A minibinder for a Porphyromonas single-stranded DNA-binding protein

The target is a single-stranded DNA-binding protein from an unclassified Porphyromonas, and the sequence used may be just one domain of it. The site combines a strand and its flanking loops, a short acidic helical stretch, and a long, proline-rich loop toward the C-terminus.

Target sequence: MSQHSSINHVYLVGLVEEEPEVRYFGYDALEVRLRLMTIEHLPKPDGSTRELKLWHQLSARGGVAKSIECEVHSGAMLEVFGSLRYYRDTDRHGVSRNITEIEVNRIHILHKASRGNTSPSSEMPAPLDELDWSSFAPSSDEDPMA

Starting design, a helical minibinder of 73 residues: DKLARDVRRKMYLWIQEQGPEVSERFYSTGAHKELYAYIKKMVAYYEARGASEEELIAALKEAFAPVLERLRQ

Here is the predicted structure of the unmutated complex.
């Protein structure tokens, strides 16, 4: 069988809705995770259209992760070249789930959102210990709000 | 932007060194997003006023200690 008998290639163009998540591994190694949203406009039998929004989970390592860390922010439009990856995961309730991710091999930034750079500010930030960190409540399906 | 990212890298690594449970909660609760937002505010104010990366990191470590205790729970 020739080397070209198998292809695992994903091509997406979409919107980065949330800031990419970065994890560091010592000196210069990092992993980036982000969600890319695509919108398709599909015809309905009555002649109108509907939107189909899909959220794709992306992961990156190496040089492409470094590029995403430096240049990709919420609101960016990306062209993504990647490969499908499948994992099985079991949650804390014993439920097994199949997870699909796209390992990013290359990106192009089609549109940057607002710059992530900050201008100098004359306003002193509140002390960190005065911030309301209560938003760090554990994520839970057992929300006590009732 | 580069100073904020360099500070983020060092702060995240320091927090991850506190242990796997702290590290997991740091990311799963969204504390990492709030910390980076705060780091950007710190850089916006203090960089022009002569604060070094090391001074910012030292101040952030001291200020983040109560949050670390929450993450250990």

At the start, the binder's first two helices face the target strand around Val22 to Gly26, with helix 1 also reaching target Glu69. Helices 3 and 4 meet the long loop, including target Pro125, Leu128 and Trp133. All structures here are computed, and every verdict on binding comes from a prediction of the interface, not a measurement.

Trial 1. The L13E variant is predicted to lose affinity for the target. Binder Leu13, on helix 1, rests against target Tyr24 and Gly26, whereas glutamate only grazes Tyr24. A charged group is probably a poor replacement for a hydrocarbon beside this ring. Binder Arg5 picks up polar contacts elsewhere, but the starting design remains the best design so far.

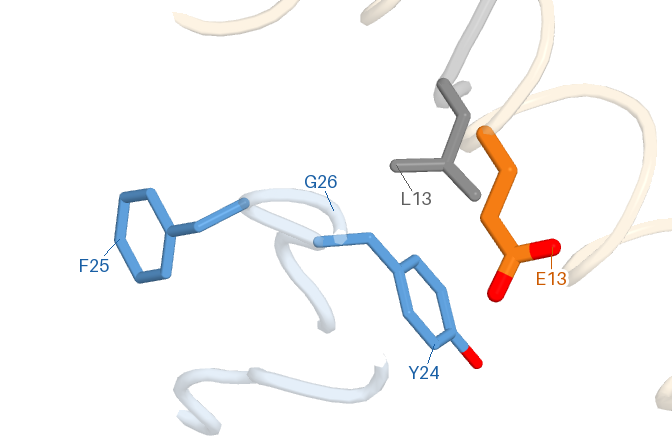
L13E near target Tyr24, Phe25 and Gly26, with the old side chain in gray, the new one in orange and target residues in blue. Dashes in these pictures mark polar contacts in a single prediction; only those that persist from model to model count as bonds in the text.

Trial 2. Y12L, compared with the best design so far, is predicted to reduce affinity sharply. Binder Tyr12, also on helix 1, lies against target Tyr24. With leucine, the binder cannot be placed reliably on the target, so there are no new contacts to read. The likely inference is that a broad, flat ring supplies packing that a smaller, branched side chain cannot. Tyr12 stays.

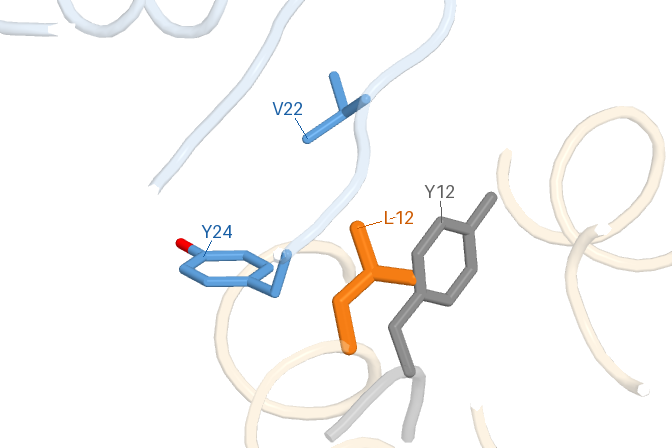
Y12L, with target Val22 and Tyr24.

Trial 3. Q16Y with E47Q makes predicted binding stronger. Binder Gln16, on helix 1, hydrogen-bonds to the backbone of target Tyr24. Tyrosine bonds instead to the backbone of target Phe25 and lies across Phe25 and Gly26, where glycine's lack of a side chain plausibly lets a ring come close. Binder Arg5 also gains a salt bridge to target Glu19 and hydrogen bonds to the backbone of target Glu69 and Val72. Binder position 47, on helix 3, has no lasting target contact before or after. The contacts point toward Tyr16, though this trial cannot separate the substitutions. Both are carried forward.

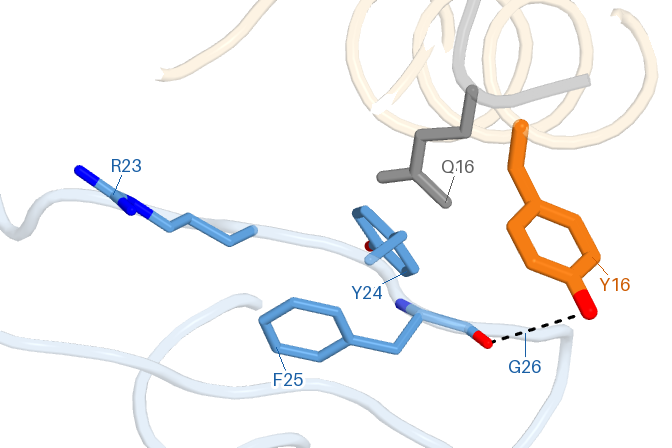
Q16Y beside the target strand from Arg23 to Gly26.

Trial 4. With R5E and R8E, the modelled association seems to deteriorate severely. On helix 1, binder Arg5 engages target Glu19, His73 and the backbone of Glu69 and Val72, while binder Arg8 touches target Val22 and pairs with Glu69. The variant has no dependable bound arrangement. Placing carboxylates against an acidic patch probably turns attraction into repulsion, although the share of each substitution is unknown. Neither is kept.

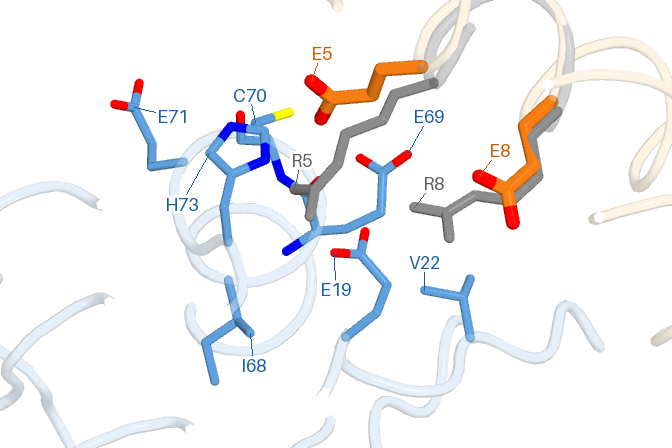
R5E and R8E laid onto the earlier design's pose, with target residues including Glu19, Val22, Glu69 and His73.

Trial 5. If Y12F goes ahead, the best design so far is expected to be roughly matched as a binder. Binder Tyr12 by now touches target Val22 as well as Tyr24. Phenylalanine keeps the Tyr24 contact, while the salt bridge from binder Arg8 to target Glu69 drops out. Set beside the leucine result, this suggests that the ring matters and the hydroxyl is largely dispensable. With no clear gain, tyrosine stays.

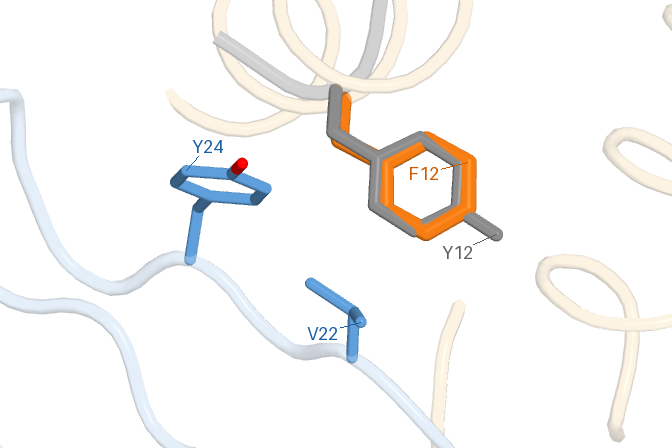
Y12F, with target Val22 and Tyr24.

Trial 6. The L35K and P66A substitutions together greatly reduce predicted affinity. Neither binder Leu35, on helix 3, nor Pro66, on helix 4, has a persistent target contact beforehand. Lys35 reaches target Trp133, while Ala66 stays out of contact. The binder shifts, losing the links from its Arg8, His32 and Ala44 to target Glu69, Glu21 and Ser121, respectively, though it gains others. Either change may disturb how the helices sit together, but the cause is not isolated. Both are dropped.

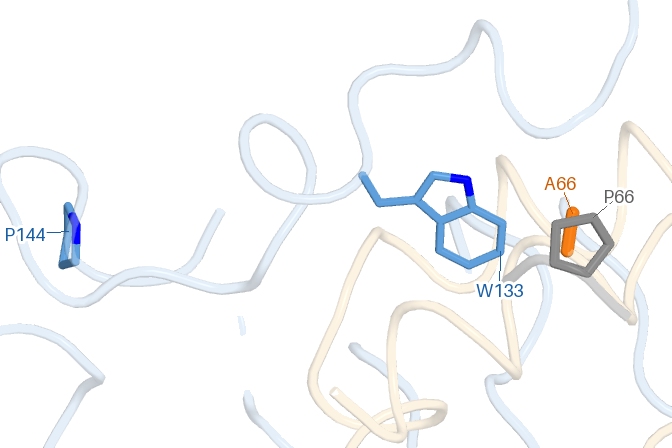
P66A, with target Trp133 and Pro144.

Trial 7. The L13V variant is expected to lose affinity for the target. Both leucine and valine touch target Tyr24 and Tyr27, and binder Ala31 even gains a contact with target Trp133, so the contacts do not explain the loss. Valine is shorter and less comfortable in a helix. Together with the glutamate result, this hints that the position needs leucine's nonpolar reach, and Leu13 is retained.

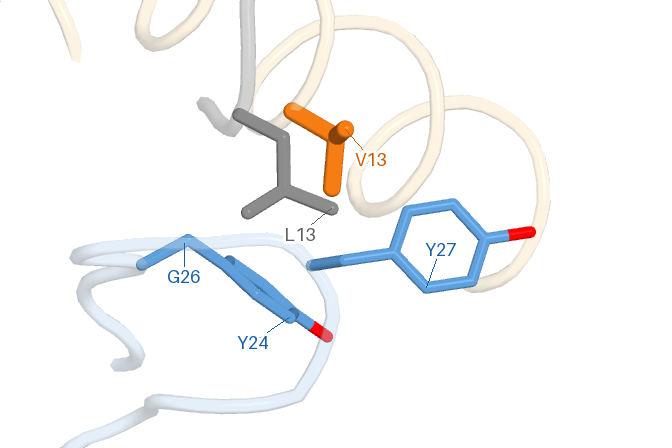
L13V near target Tyr24, Gly26 and Tyr27.

Trial 8. R5Y with Y16M, compared with the best design so far, is predicted to reduce affinity substantially. Binder Tyr5 touches target Glu69 and keeps the hydrogen bond to its backbone, but gives up arginine's links to target Glu19, Val72 and His73. Binder Met16 settles against target Tyr24, leaving Phe25 and Gly26. The salt bridge from binder Arg8 to target Glu69 goes too. Both ends of helix 1 lose contacts, so either substitution could be responsible, and neither is kept.

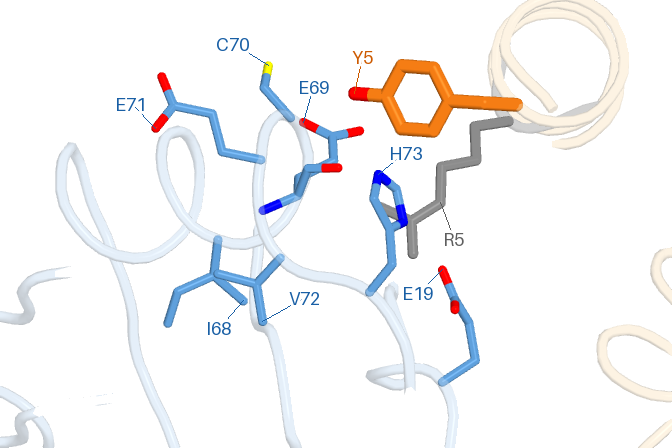
R5Y, with target Glu19 and the stretch from Ile68 to His73.

Trial 9. Y16H makes computed binding weaker. Like binder Tyr16, histidine hydrogen-bonds to the backbone of target Phe25 and lies against Phe25 and Gly26, so the pattern of contacts offers no explanation. Its smaller, more polar ring may simply cover that surface less well. Tyr16 stays.

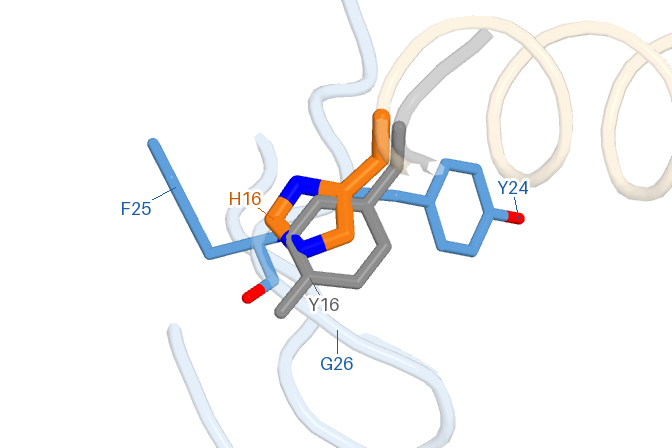
Y16H beside target Tyr24, Phe25 and Gly26.

Trial 10. With E34K, the predicted association seems to hold. Binder Glu34, on helix 3, only brushes target Phe136, whereas lysine hydrogen-bonds to the backbone of target Asp132 and leans on Trp133. These added contacts bring no clear benefit, perhaps because tying a flexible side chain to a loop costs about as much as it returns. The substitution is not carried forward.

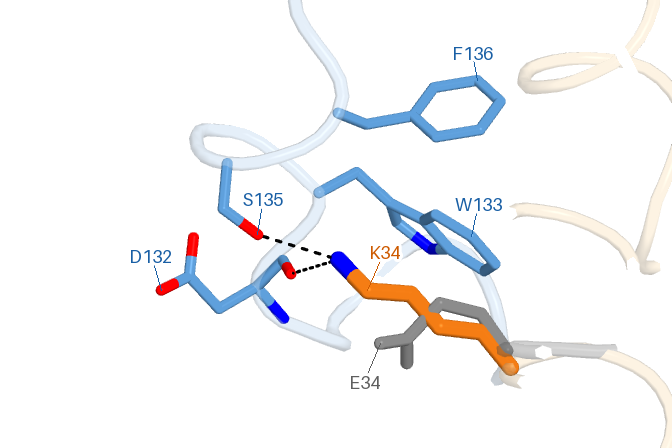
E34K, with target Asp132, Trp133, Ser135 and Phe136.

Trial 11. If Y16A and L35F go ahead, the best design so far is expected to remain the better binder. Binder Ala16 cannot make tyrosine's hydrogen bond to target Phe25 and merely skims Tyr24 and Gly26. Binder Phe35 reaches target Leu128, where leucine had no regular partner. Losing the ring at position 16 is a plausible cause, but Phe35 is not tested alone and could help or hurt. Both are set aside.

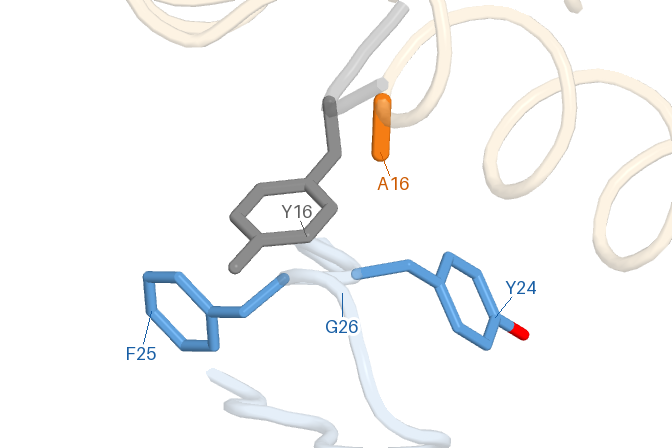
Y16A beside target Tyr24, Phe25 and Gly26.

Trial 12. The T29S substitution is about neutral for predicted affinity. At binder position 29, on helix 2, threonine and serine both touch target Phe136. Threonine's extra methyl group therefore appears to contribute little, and the best design so far is unchanged.

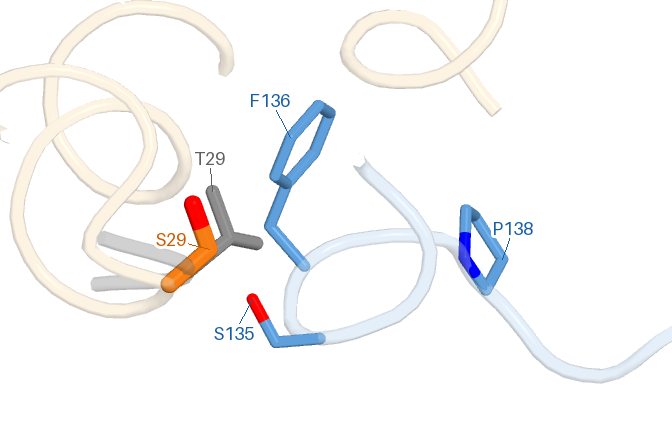
T29S near target Ser135, Phe136 and Pro138.

Trial 13. The Y16E variant is predicted to lose a great deal of affinity. Binder Glu16 still touches target Phe25, but its hydrogen bond moves to the backbone of Gly26, and tyrosine's packing over that glycine is gone. Binder Glu24 and Lys33 gain salt bridges to target Arg23 and Glu21, respectively, while binder Arg8 loses its bridge to Glu69. The loss exceeds that with histidine, suggesting that removing the ring and stripping water from a charged group are costly here. Tyr16 is retained.

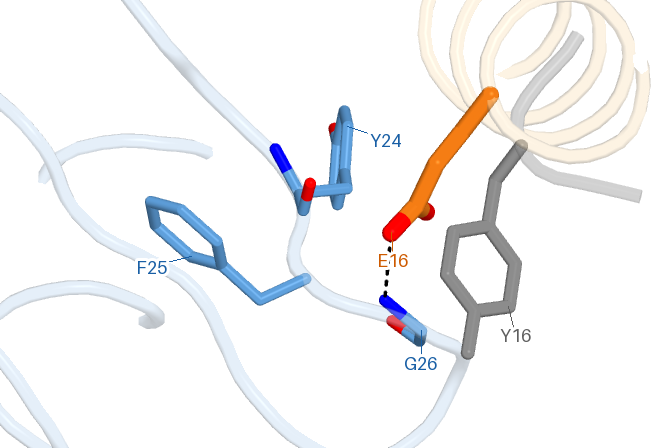
Y16E beside target Tyr24, Phe25 and Gly26.

Trial 14. S23N, compared with the best design so far, is predicted to enhance affinity. Binder Ser23, on helix 2, hardly reaches target Tyr24, whereas asparagine hydrogen-bonds to its backbone. The longer amide side chain probably spans a gap to the strand that serine cannot. Binder Leu35 also comes into contact with target Trp133. As the only change, S23N accounts for the gain, and it is carried forward with Q16Y and E47Q.

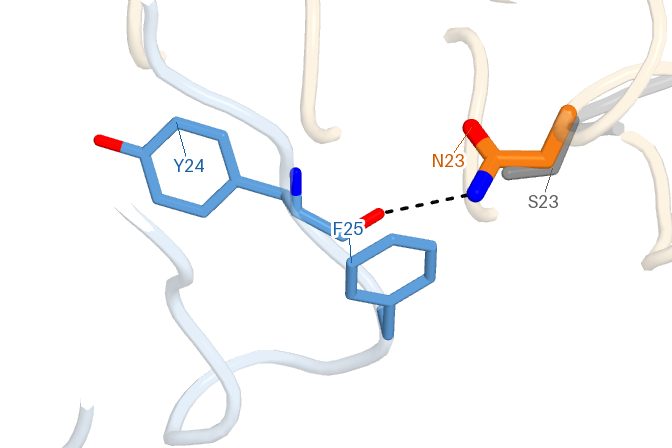
S23N, with target Tyr24 and Phe25.

Trial 15. Y27W with A63F makes modelled binding much weaker. The binder's own Tyr27, on helix 2, lies against target Arg23 and hydrogen-bonds to the backbone of Tyr24. Tryptophan touches target Val22 and Arg23 but lacks that bond, and binder Asn23 loses its bond to Tyr24 as well. On helix 4, binder Phe63 reaches target Leu128, which alanine no longer steadily touches. Disrupted bonding to the strand may outweigh the new contacts, although Phe63 could share the blame. Neither is kept.

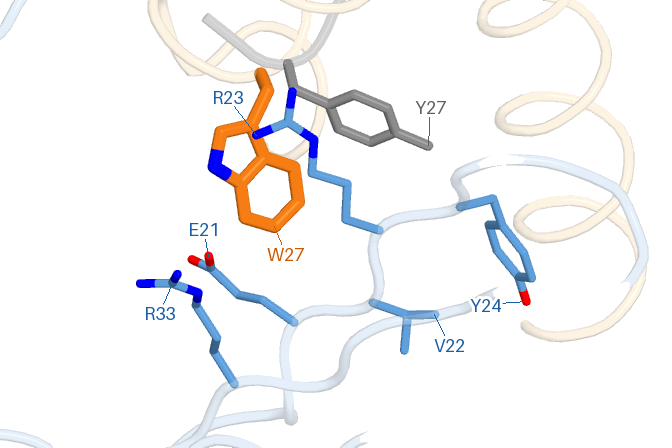
Y27W, with target Glu21 to Tyr24 and target Arg33.

Trial 16. With Y16L and I39L, the computed association seems to deteriorate. Binder Tyr16 at this stage covers target Phe25, Gly26 and Tyr27, whereas leucine makes only a glancing contact with Tyr24. Binder position 39, on helix 3, has no consistent target contact either way. The binder shifts, and its Arg5 lets go of target His73 and the Glu69 backbone. This fits a preference for tyrosine at position 16, without excluding an effect of I39L. Both are dropped.

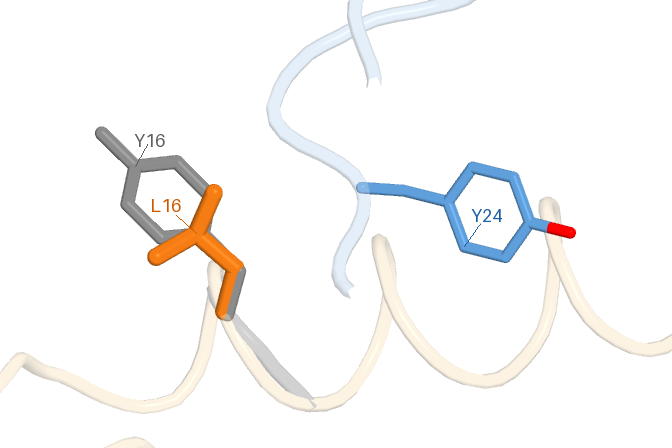
Y16L near target Tyr24, with the old binder laid onto the new pose.

Trial 17. If K33R goes ahead, the variant is predicted to bind about as well as the best design so far. Binder Lys33, on helix 3, scarcely meets target Glu21, while arginine forms a salt bridge with it. Other contacts come and go, with binder His32 losing its packing against Glu21 and binder Leu35 leaving target Trp133. The gains and losses may simply cancel, and lysine stays.

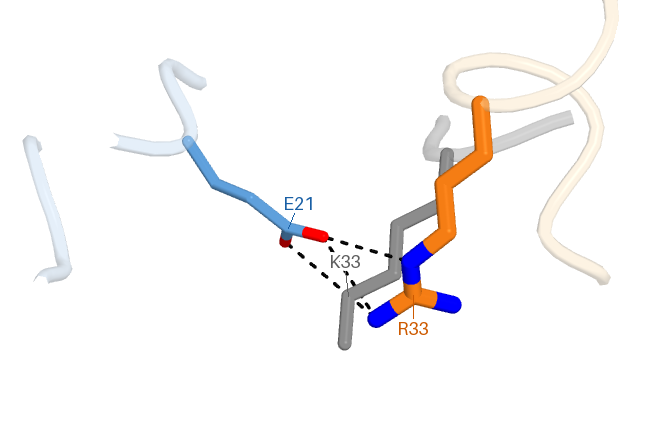
K33R, with target Glu21.

Trial 18. The R5Y and R8Y substitutions together sharply reduce predicted affinity. Both binder arginines now form salt bridges with target Glu19, with Arg5 also holding target His73 and nearby backbone, and Arg8 touching target Val22. With tyrosines, no trustworthy placement of the binder emerges. Since neutral rings fare badly here just as glutamates do, repulsion is unlikely to be the whole story. Arginine's positive charge and hydrogen bonding probably matter at one or both positions, and the arginines stay.

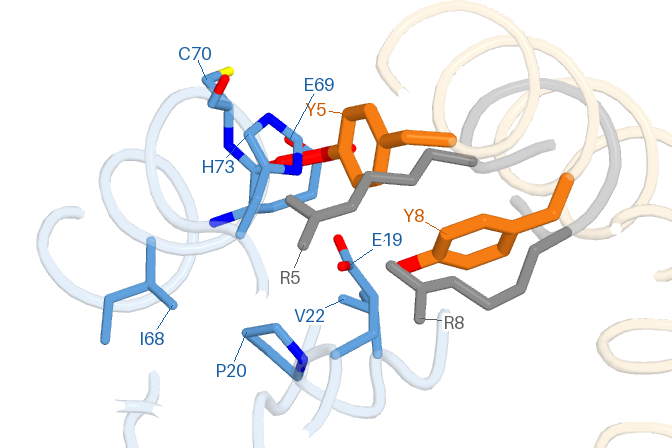
R5Y and R8Y, with target residues including Glu19, Val22, Glu69 and His73.

The best design overall carries Q16Y, S23N and E47Q. It is predicted to bind far better than the starting design, and its interface is modelled with confidence.

Final sequence: DKLARDVRRKMYLWIYEQGPEVNERFYSTGAHKELYAYIKKMVAYYQARGASEEELIAALKEAFAPVLERLRQ

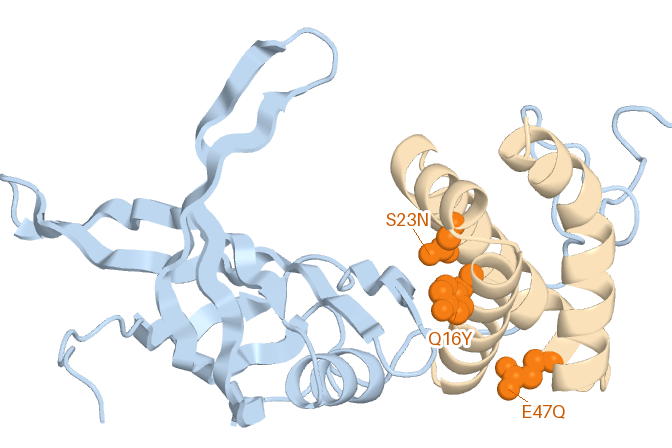
The whole final complex, with the target in pale blue, the binder in pale orange and the side chains that differ from the start as orange spheres.

The predictions favor a binder that meets the acidic patch at target Glu19 and Glu69 with arginines at positions 5 and 8, and covers the strand from target Val22 to Gly26 with rings and nonpolar side chains. That means tyrosine or phenylalanine at binder position 12, leucine at 13 and tyrosine at 16. They also favor hydrogen bonds to the backbone of target Tyr24, supplied by binder Asn23 and Tyr27. Along the long loop, binder Tyr38, Met42 and Tyr45 gather around target Pro125, and binder Phe64 and Val67 meet target Trp133, although no trial tests those positions.

The predictions disfavor glutamate at binder positions 13 and 16, smaller replacements such as Leu12, Val13 or His16, and exchanging both arginines for acidic or aromatic residues. Lys35 and Trp27 in the binder are suspect, but each is seen only alongside another substitution. Binder positions 29, 33 and 34 tolerate the changes tried without clear benefit, so an extra contact does not by itself mean stronger predicted binding.